A methionine on a strand of the target, a Crp/Fnr family transcriptional regulator from Cyanophyceae, marked this site, with several side chains of the starting nanobody gathered around it. All structures and binding effects described here came from computation, not experiment.

Target: MRYLEVFNQRLQQLHDTIHGLISERAIVRLIRLIQYYASHYGTEMTLDGEYLKVKLPYYQMARSVGITYEECVRLMKTLKSAIAYQRGGKIRIENWDELDEIANPP

Starting binder: QVQLVESGGGLVQPGGSLRLSCAASGFLLSNYFNSWVRQAPGEGFEWVSSINKRGRTSDGDSAKGRFTTSRDDAKNTLYLQMSNLQPEDTGVYYCATVRHDPDNKPLYSWGQGTQVTVSS

Predicted complex (target, then binder):
């Protein structure tokens, strides 16, 4: 009984560690994807802010960076101070410098 | 208290130039998306130009090639350099900032405006 309990704790710790490493790399790939679409297709800026000209729904972003839909949603929420996601994949950019800093840590 | 104060408007002849200023207090302009907007007498509002937090600008059709938007972060001031002004440019010029609430609804802050009059 005690051995199974310790073993399960070690498995959970390993799972959390691997998930963290995958998420760190995935967040960079996600930022690079958004930067690519902004560079290649452009952004539109009006009174309402700066938006990507093309829509990027969660399922498309998740497929492009090789993560689950749920992980993509989680990562985009982590980035909400720099990127806002609106229904249908409408992406507003709040802070380009914050995205660069996250993708290129010292 | 957030406040935006426009200045630099006045009377100018066609073909002339003006530089408008928008001084902000209570917040940093560089933390927000900033815009110039104008309203001619009896008309709706027209977007003139915007500048993002990184300093990249975008111009509306009426501003392209004639107006330049810039921001001095040290003075916390937004500028609109206008050239080759025409009577159609007459109106009240406002600076504005936008932020969005958690439901992605835009929240604007506006100044009181500065009058620009272009006539011969």

Numbering runs sequentially along each chain, not by an antibody scheme. The target's Met45 and Thr46 led into a Leu47–Asp48 loop, followed by Gly49 and Glu50. The site also included Arg92 on a strand and Trp96, Asp97 and Asp100 on a helix. Each candidate altered the binder, starting from the best design so far.

## Positions 33 and 57

The first candidate changed phenylalanine 33 to threonine in CDR1 and threonine 57 to valine in CDR2. Phe33 had rested against target Met45, Thr46 and Gly49, while Thr57 only grazed Met45. The variant was predicted to bind far less strongly. It could not be placed reliably; lost aromatic packing was a plausible cause, but neither change was isolated.

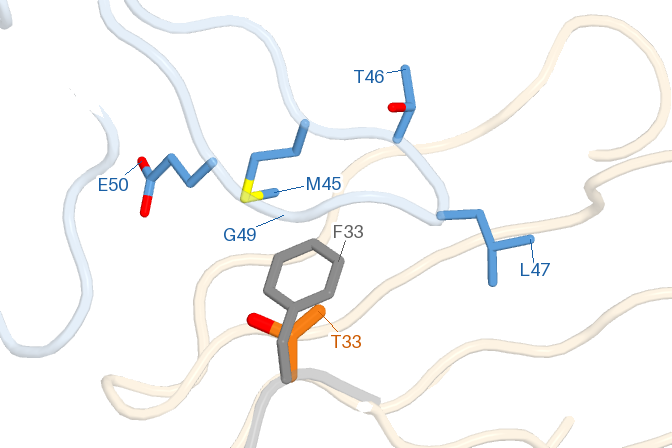
Phenylalanine 33 (gray) to threonine (orange), overlaid on the earlier pose, with target Met45 through Glu50 in blue. In every panel, a dashed line is a polar contact in that particular model; some don't hold up in repeat predictions, and the text doesn't count them.

## Position 104

Changing asparagine 104 to tyrosine replaced a CDR3 residue that touched target Gln86 and hydrogen-bonded to Arg92. Predicted binding suffered badly. No dependable structure emerged, though the large ring may not have fitted where the small amide bonded.

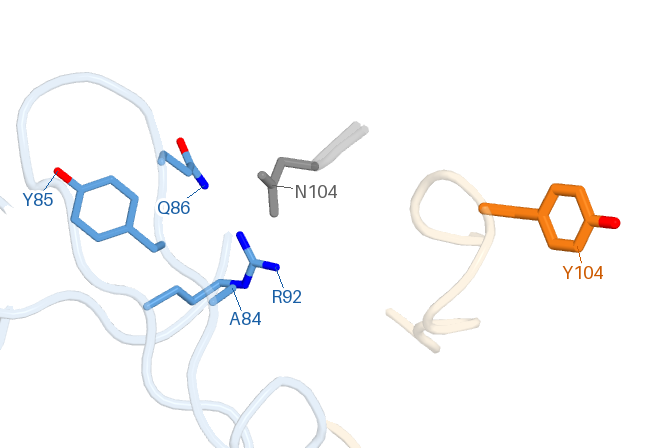
Asparagine 104 to tyrosine, overlaid on the earlier pose beside target Gln86 and Arg92.

## Position 58

Next came serine 58 to arginine in CDR2. The serine had lain against target Met45 and hydrogen-bonded to its backbone. Modelled association was strongly disfavored relative to the starting design. The binding geometry was uncertain, but a long, charged side chain could have crowded the methionine.

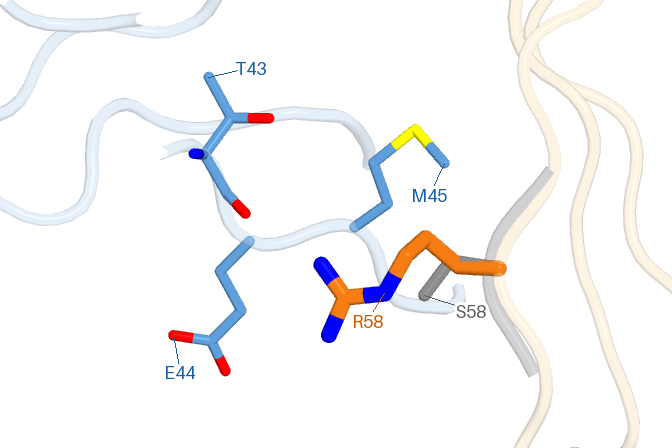
Serine 58 to arginine, overlaid on the earlier pose beside target Thr43 through Met45.

## Positions 56 and 58

This candidate paired arginine 56 to serine with serine 58 to phenylalanine. Both old residues touched target Met45, and Arg56 also made a hydrogen bond to Thr43 and a salt bridge to Glu50. The binder was predicted to underperform the starting design by far. Without a trustworthy pose, lost arginine contacts and added bulk both remained possible causes.

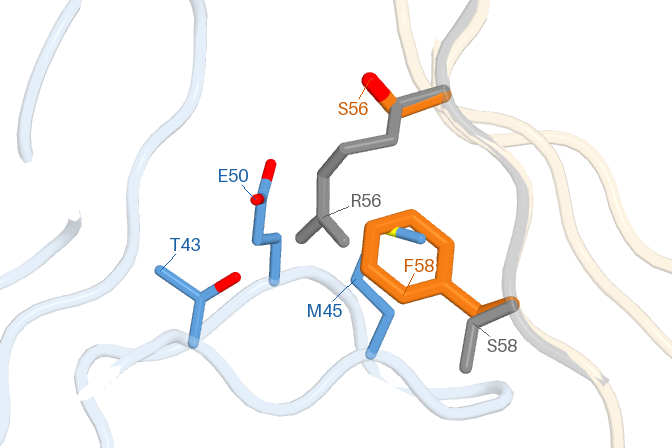
Arginine 56 to serine and serine 58 to phenylalanine, overlaid on the earlier pose beside target Thr43, Met45 and Glu50.

## Positions 54 and 58

Arginine 54 to isoleucine accompanied serine 58 to tyrosine, beside target Met45. Arg54, in CDR2, had leaned on target Trp96 and formed salt bridges with Asp97 and Asp100. The variant was expected to bind much more weakly. Its placement was unresolved; removing a positive charge from beside the acidic helix, enlarging position 58, or both could have hurt.

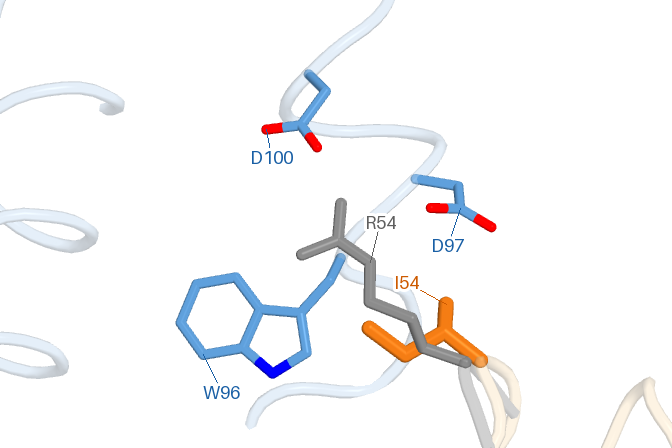
Arginine 54 to isoleucine, overlaid on the earlier pose beside target Trp96, Asp97 and Asp100.

## Position 56

Arginine 56 to serine was then tried alone, opposite target Thr43, Met45 and Glu50. Computed binding suffered. No firm pose resulted, but serine presumably lacked the reach and charge to replace arginine. The loss was milder than with Phe58 included, suggesting that the ring had carried its own cost.

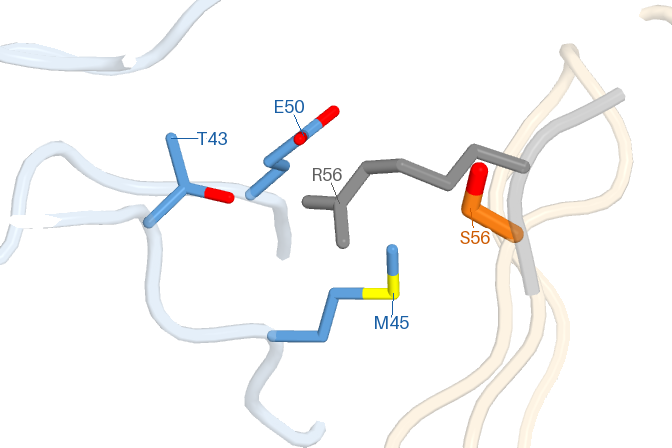
Arginine 56 to serine, with target Thr43, Met45 and Glu50.

## Position 33

Phenylalanine 33 to tyrosine added a hydroxyl to the ring lying on target Met45, Thr46 and Gly49. Predicted association was favored over the starting design, and this became the best design so far. Tyr33 kept those contacts, added target Leu47 and Asp48, and hydrogen-bonded to the backbones of Thr46 and Gly49. The hydroxyl likely satisfied polar groups in the turn without sacrificing aromatic packing.

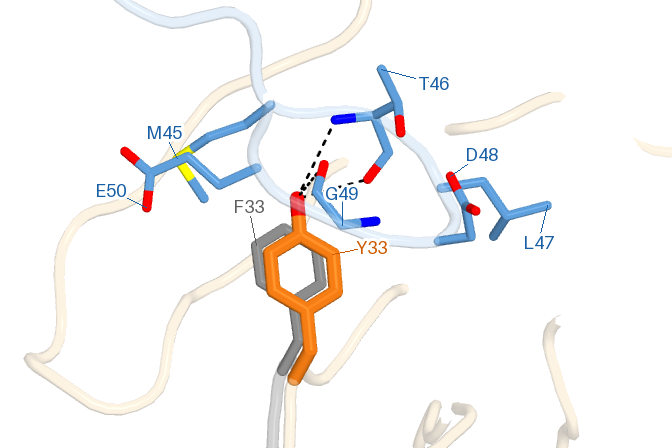
Phenylalanine 33 to tyrosine, with target Met45 through Glu50.

## Position 108

Tyrosine 108 to glycine removed a CDR3 ring that lay against target Leu47 and Asp48. In the model, this binder fell far short of the best design so far. Gly108 made no lasting contact, and binder His100 lost its hydrogen bond to the Asp48 backbone. The ring probably both covered the target loop and supported CDR3.

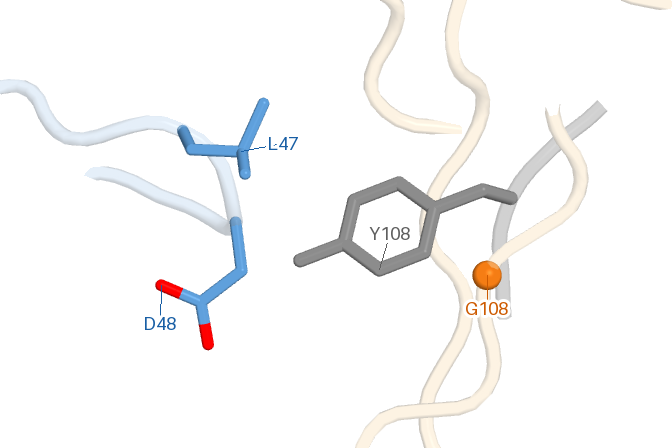
Tyrosine 108 to glycine, with target Leu47 and Asp48.

## Positions 102 and 108

Proline 102 to glutamate came with tyrosine 108 to phenylalanine, both in CDR3. Pro102 had no persistent partner, while Tyr108 touched target Leu47 and Asp48. The variant was predicted to bind more strongly, and both changes were carried forward. Phe108 touched the same residues and Glu102 found no steady partner, so the contacts neither explained the gain nor showed which change produced it.

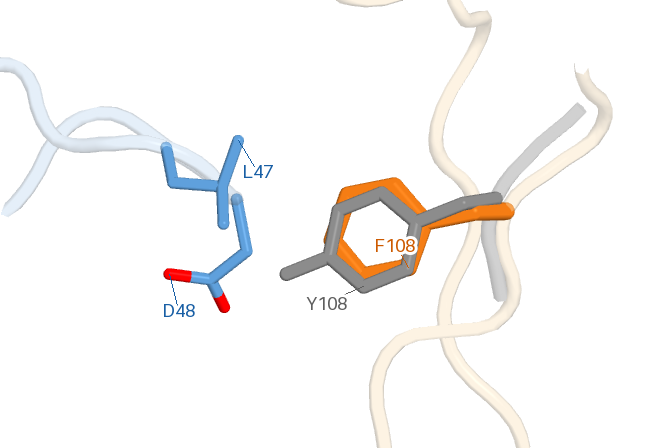
Tyrosine 108 to phenylalanine, with target Leu47 and Asp48.

## Position 33 again

Tyrosine 33 to methionine replaced the ring bonded to the target backbone at Thr46 and Gly49. Modelled binding dropped sharply. Met33 touched target Met45, Leu47 and Gly49 but made neither bond. Although binder Asn52 gained contact with Met45, binder Ser35 and His100 lost hydrogen bonds to the Leu47 backbone and Asp48, respectively. Hydrophobic contact alone seemed insufficient here.

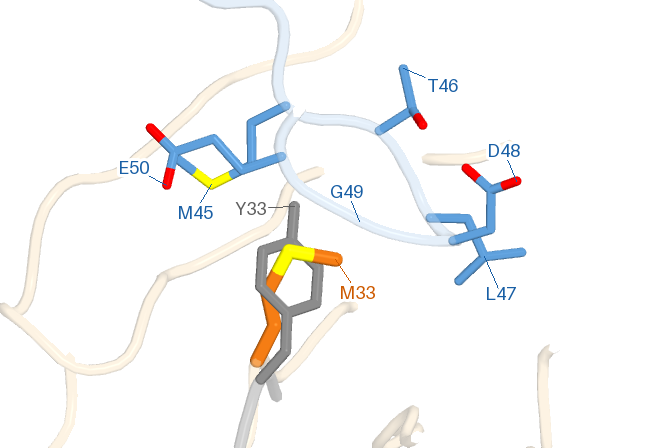
Tyrosine 33 to methionine, with target Met45 through Glu50.

## Positions 33 and 50

Tyrosine 33 to asparagine was combined with serine 50 to phenylalanine in CDR2. Both old residues hydrogen-bonded to the backbone of target Thr46. Computed association was heavily disfavored against the best design so far. No reliable arrangement was found; the pair may have removed those bonds while crowding the strand.

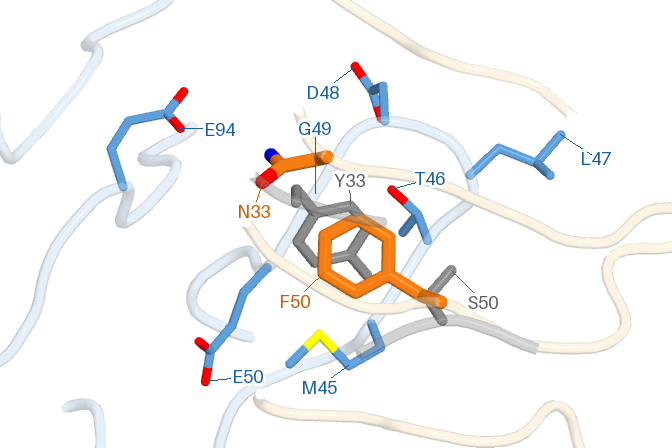
Tyrosine 33 to asparagine and serine 50 to phenylalanine, with target Met45 through Glu50 and Glu94.

## Position 58 again

Serine 58 to glycine removed a side chain that by then simply rested against target Met45. The binder was predicted to outbind the best design so far, and the change was kept. Gly58 scarcely brushed Met45, so no new contact explained the gain. Less crowding or a freer backbone would fit the poor results of candidates with large residues here.

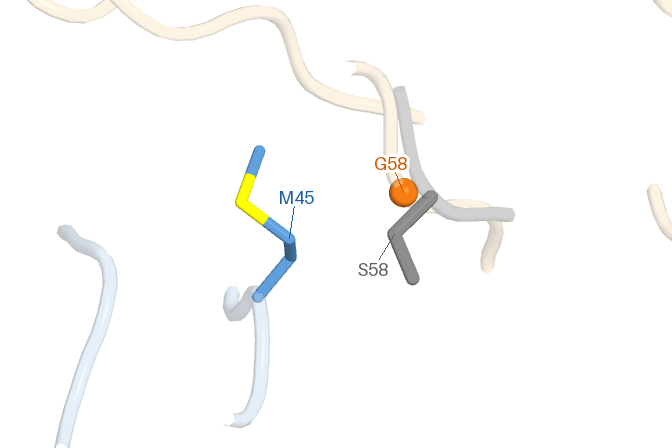
Serine 58 to glycine, with target Met45.

## Positions 50 and 52

Serine 50 to alanine and asparagine 52 to tyrosine replaced CDR2 residues hydrogen-bonded to the target's Thr46 backbone and Glu50, respectively. The variant was expected to bind far less strongly. Ala50 only grazed target Met45, and Tyr52 touched Met45, Glu50 and Glu94, with neither bond retained. Binder Arg54 also lost target Trp96 and Asp100. The added packing apparently could not offset these losses.

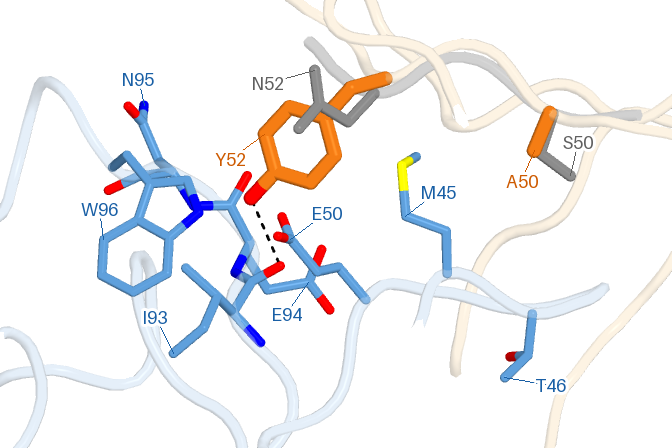
Serine 50 to alanine and asparagine 52 to tyrosine, with target Met45, Thr46, Glu50, Glu94 and Trp96.

## Position 106

Proline 106 to glutamine altered a CDR3 residue touching target Asp48. Predicted binding was essentially unaffected, and proline stayed. Gln106 kept the contact and added a hydrogen bond to Asp48, whose benefit may have been cancelled by the loss of proline's rigidity.

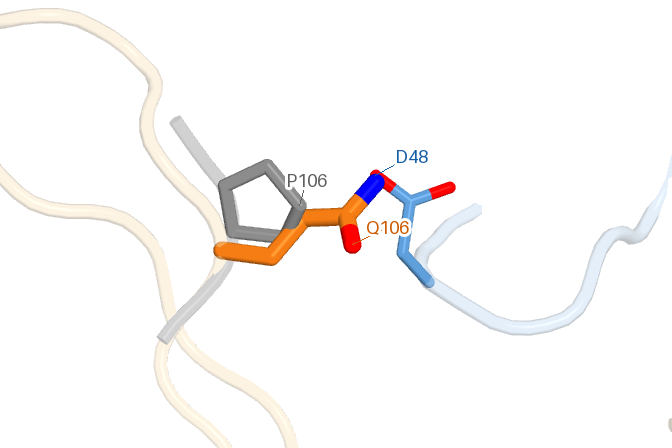
Proline 106 to glutamine, with target Asp48.

## Positions 33 and 54

Tyrosine 33 to methionine returned alongside arginine 54 to serine. The tyrosine had bonded to target Thr46 and Gly49, the arginine to Asp97 and Asp100. Modelled association was disfavored relative to the best design so far. Met33 packed without hydrogen bonds, and the salt bridges disappeared. However, Ser54 touched target Trp96 and bonded to its backbone, while binder Arg56 gained packing against Glu50 and Trp96, perhaps cushioning the loss.

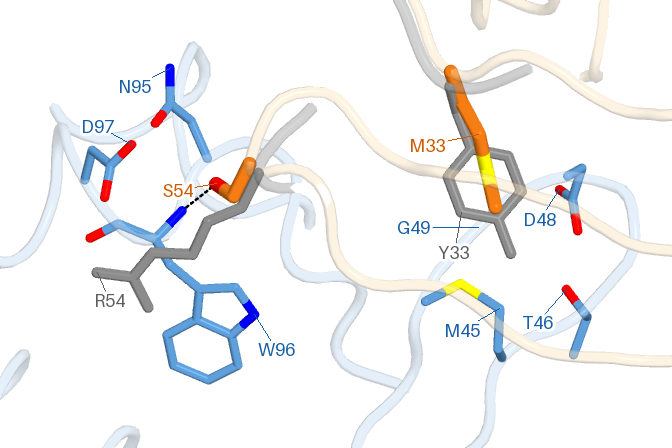
Tyrosine 33 to methionine and arginine 54 to serine, with target Met45, Asp48, Gly49, Trp96 and Asp97.

## Positions 33 and 50 again

Tyrosine 33 to methionine was next paired with serine 50 to phenylalanine, replacing both partners of the target's Thr46 backbone. The binder was computed to trail the best design so far by a wide margin. Its pose was indeterminate, though lost backbone bonds and bulk at position 50 were again plausible causes.

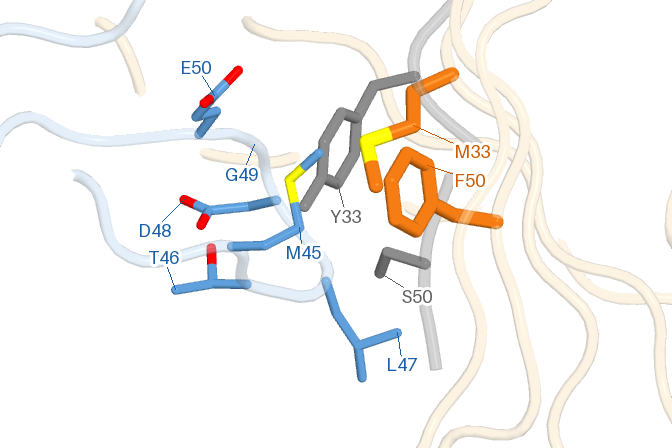
Tyrosine 33 to methionine and serine 50 to phenylalanine, with target Met45 through Glu50.

## Positions 98 and 100

This candidate changed valine 98 to tyrosine and histidine 100 to glutamate in CDR3. Val98 had touched target Asp48, and His100 had hydrogen-bonded to Asp48 and Arg92. Much weaker binding was predicted. No convincing complex emerged; glutamate might have repelled Asp48, or tyrosine might have been too large.

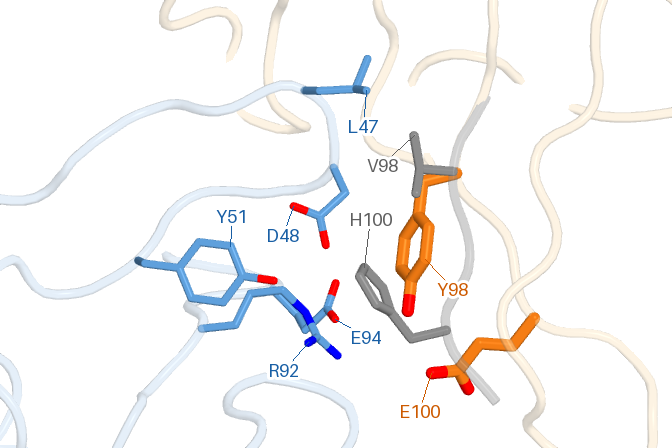
Valine 98 to tyrosine and histidine 100 to glutamate, overlaid on the earlier pose beside target Asp48 and Arg92.

## Positions 33 and 52

Tyrosine 33 to asparagine came with asparagine 52 to isoleucine. Tyr33 had bonded to target Thr46 and Gly49, and Asn52 to Glu50. Predicted binding suffered greatly. Asn33 bonded instead to the target's Asp48 backbone and Glu94, while Ile52 touched Met45 and Gly49. Binder Ser50 and Arg56 gained packing, but Arg54 lost target Trp96 and Asp100, and Arg56 its bond to Thr43, suggesting an unfavorable shift of CDR2.

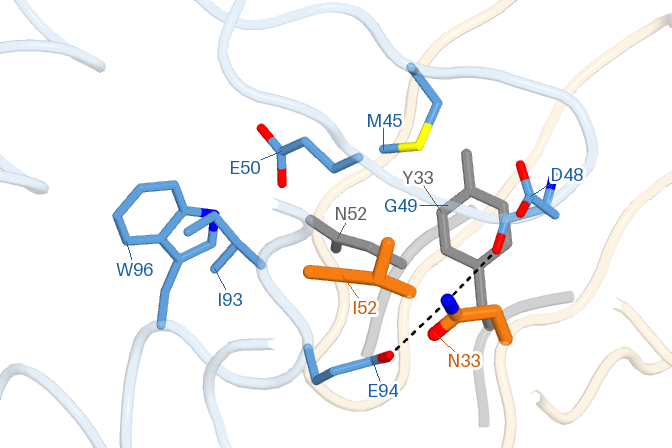
Tyrosine 33 to asparagine and asparagine 52 to isoleucine, with target Met45, Asp48, Gly49, Glu50 and Glu94.

## What the predictions favored

The best design overall combined phenylalanine 33 to tyrosine, serine 58 to glycine, proline 102 to glutamate and tyrosine 108 to phenylalanine. It was predicted to bind far better than the starting design, with a confidently modelled interface.

Final binder: QVQLVESGGGLVQPGGSLRLSCAASGFLLSNYYNSWVRQAPGEGFEWVSSINKRGRTGDGDSAKGRFTTSRDDAKNTLYLQMSNLQPEDTGVYYCATVRHDEDNKPLFSWGQGTQVTVSS

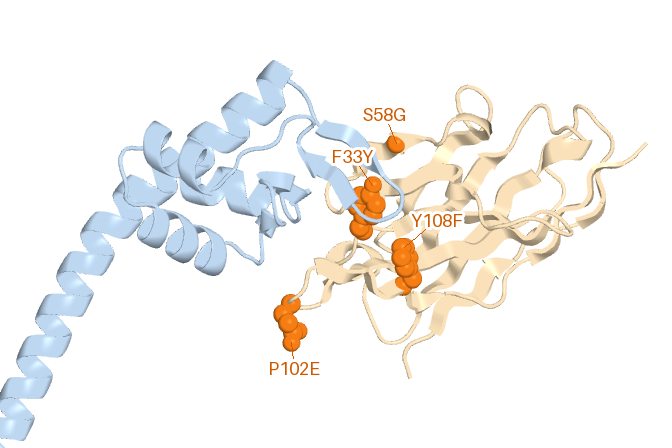
The whole final complex, with the target pale blue, the binder pale orange and side chains that differ from the start as orange spheres.

The predictions favored a binder that covered the target's Met45–Gly49 turn and hydrogen-bonded to its backbone. Binder Tyr33 did both, supported by bonds from Ser35 and Ser50 and packing from framework Trp47. Position 108 favored an aromatic ring against target Leu47 and Asp48, with no evident need for a hydroxyl. Position 58 did best as glycine.

Around that core, the models favored complementary charges and hydrogen bonds: binder Arg56 and Asn52 at target Glu50, His100 between Asp48 and Arg92, Asn104 at Arg92, and Arg54 at the acidic helix. Positions 50, 52, 54, 98, 100 and 102 were changed only in pairs, so their individual preferences remained less certain. The predictions argued against bulky residues at 58 and probably 50, tyrosine at 104, shortening Arg56, stripping the ring from 33 or 108, and trading established polar bonds for hydrophobic contact.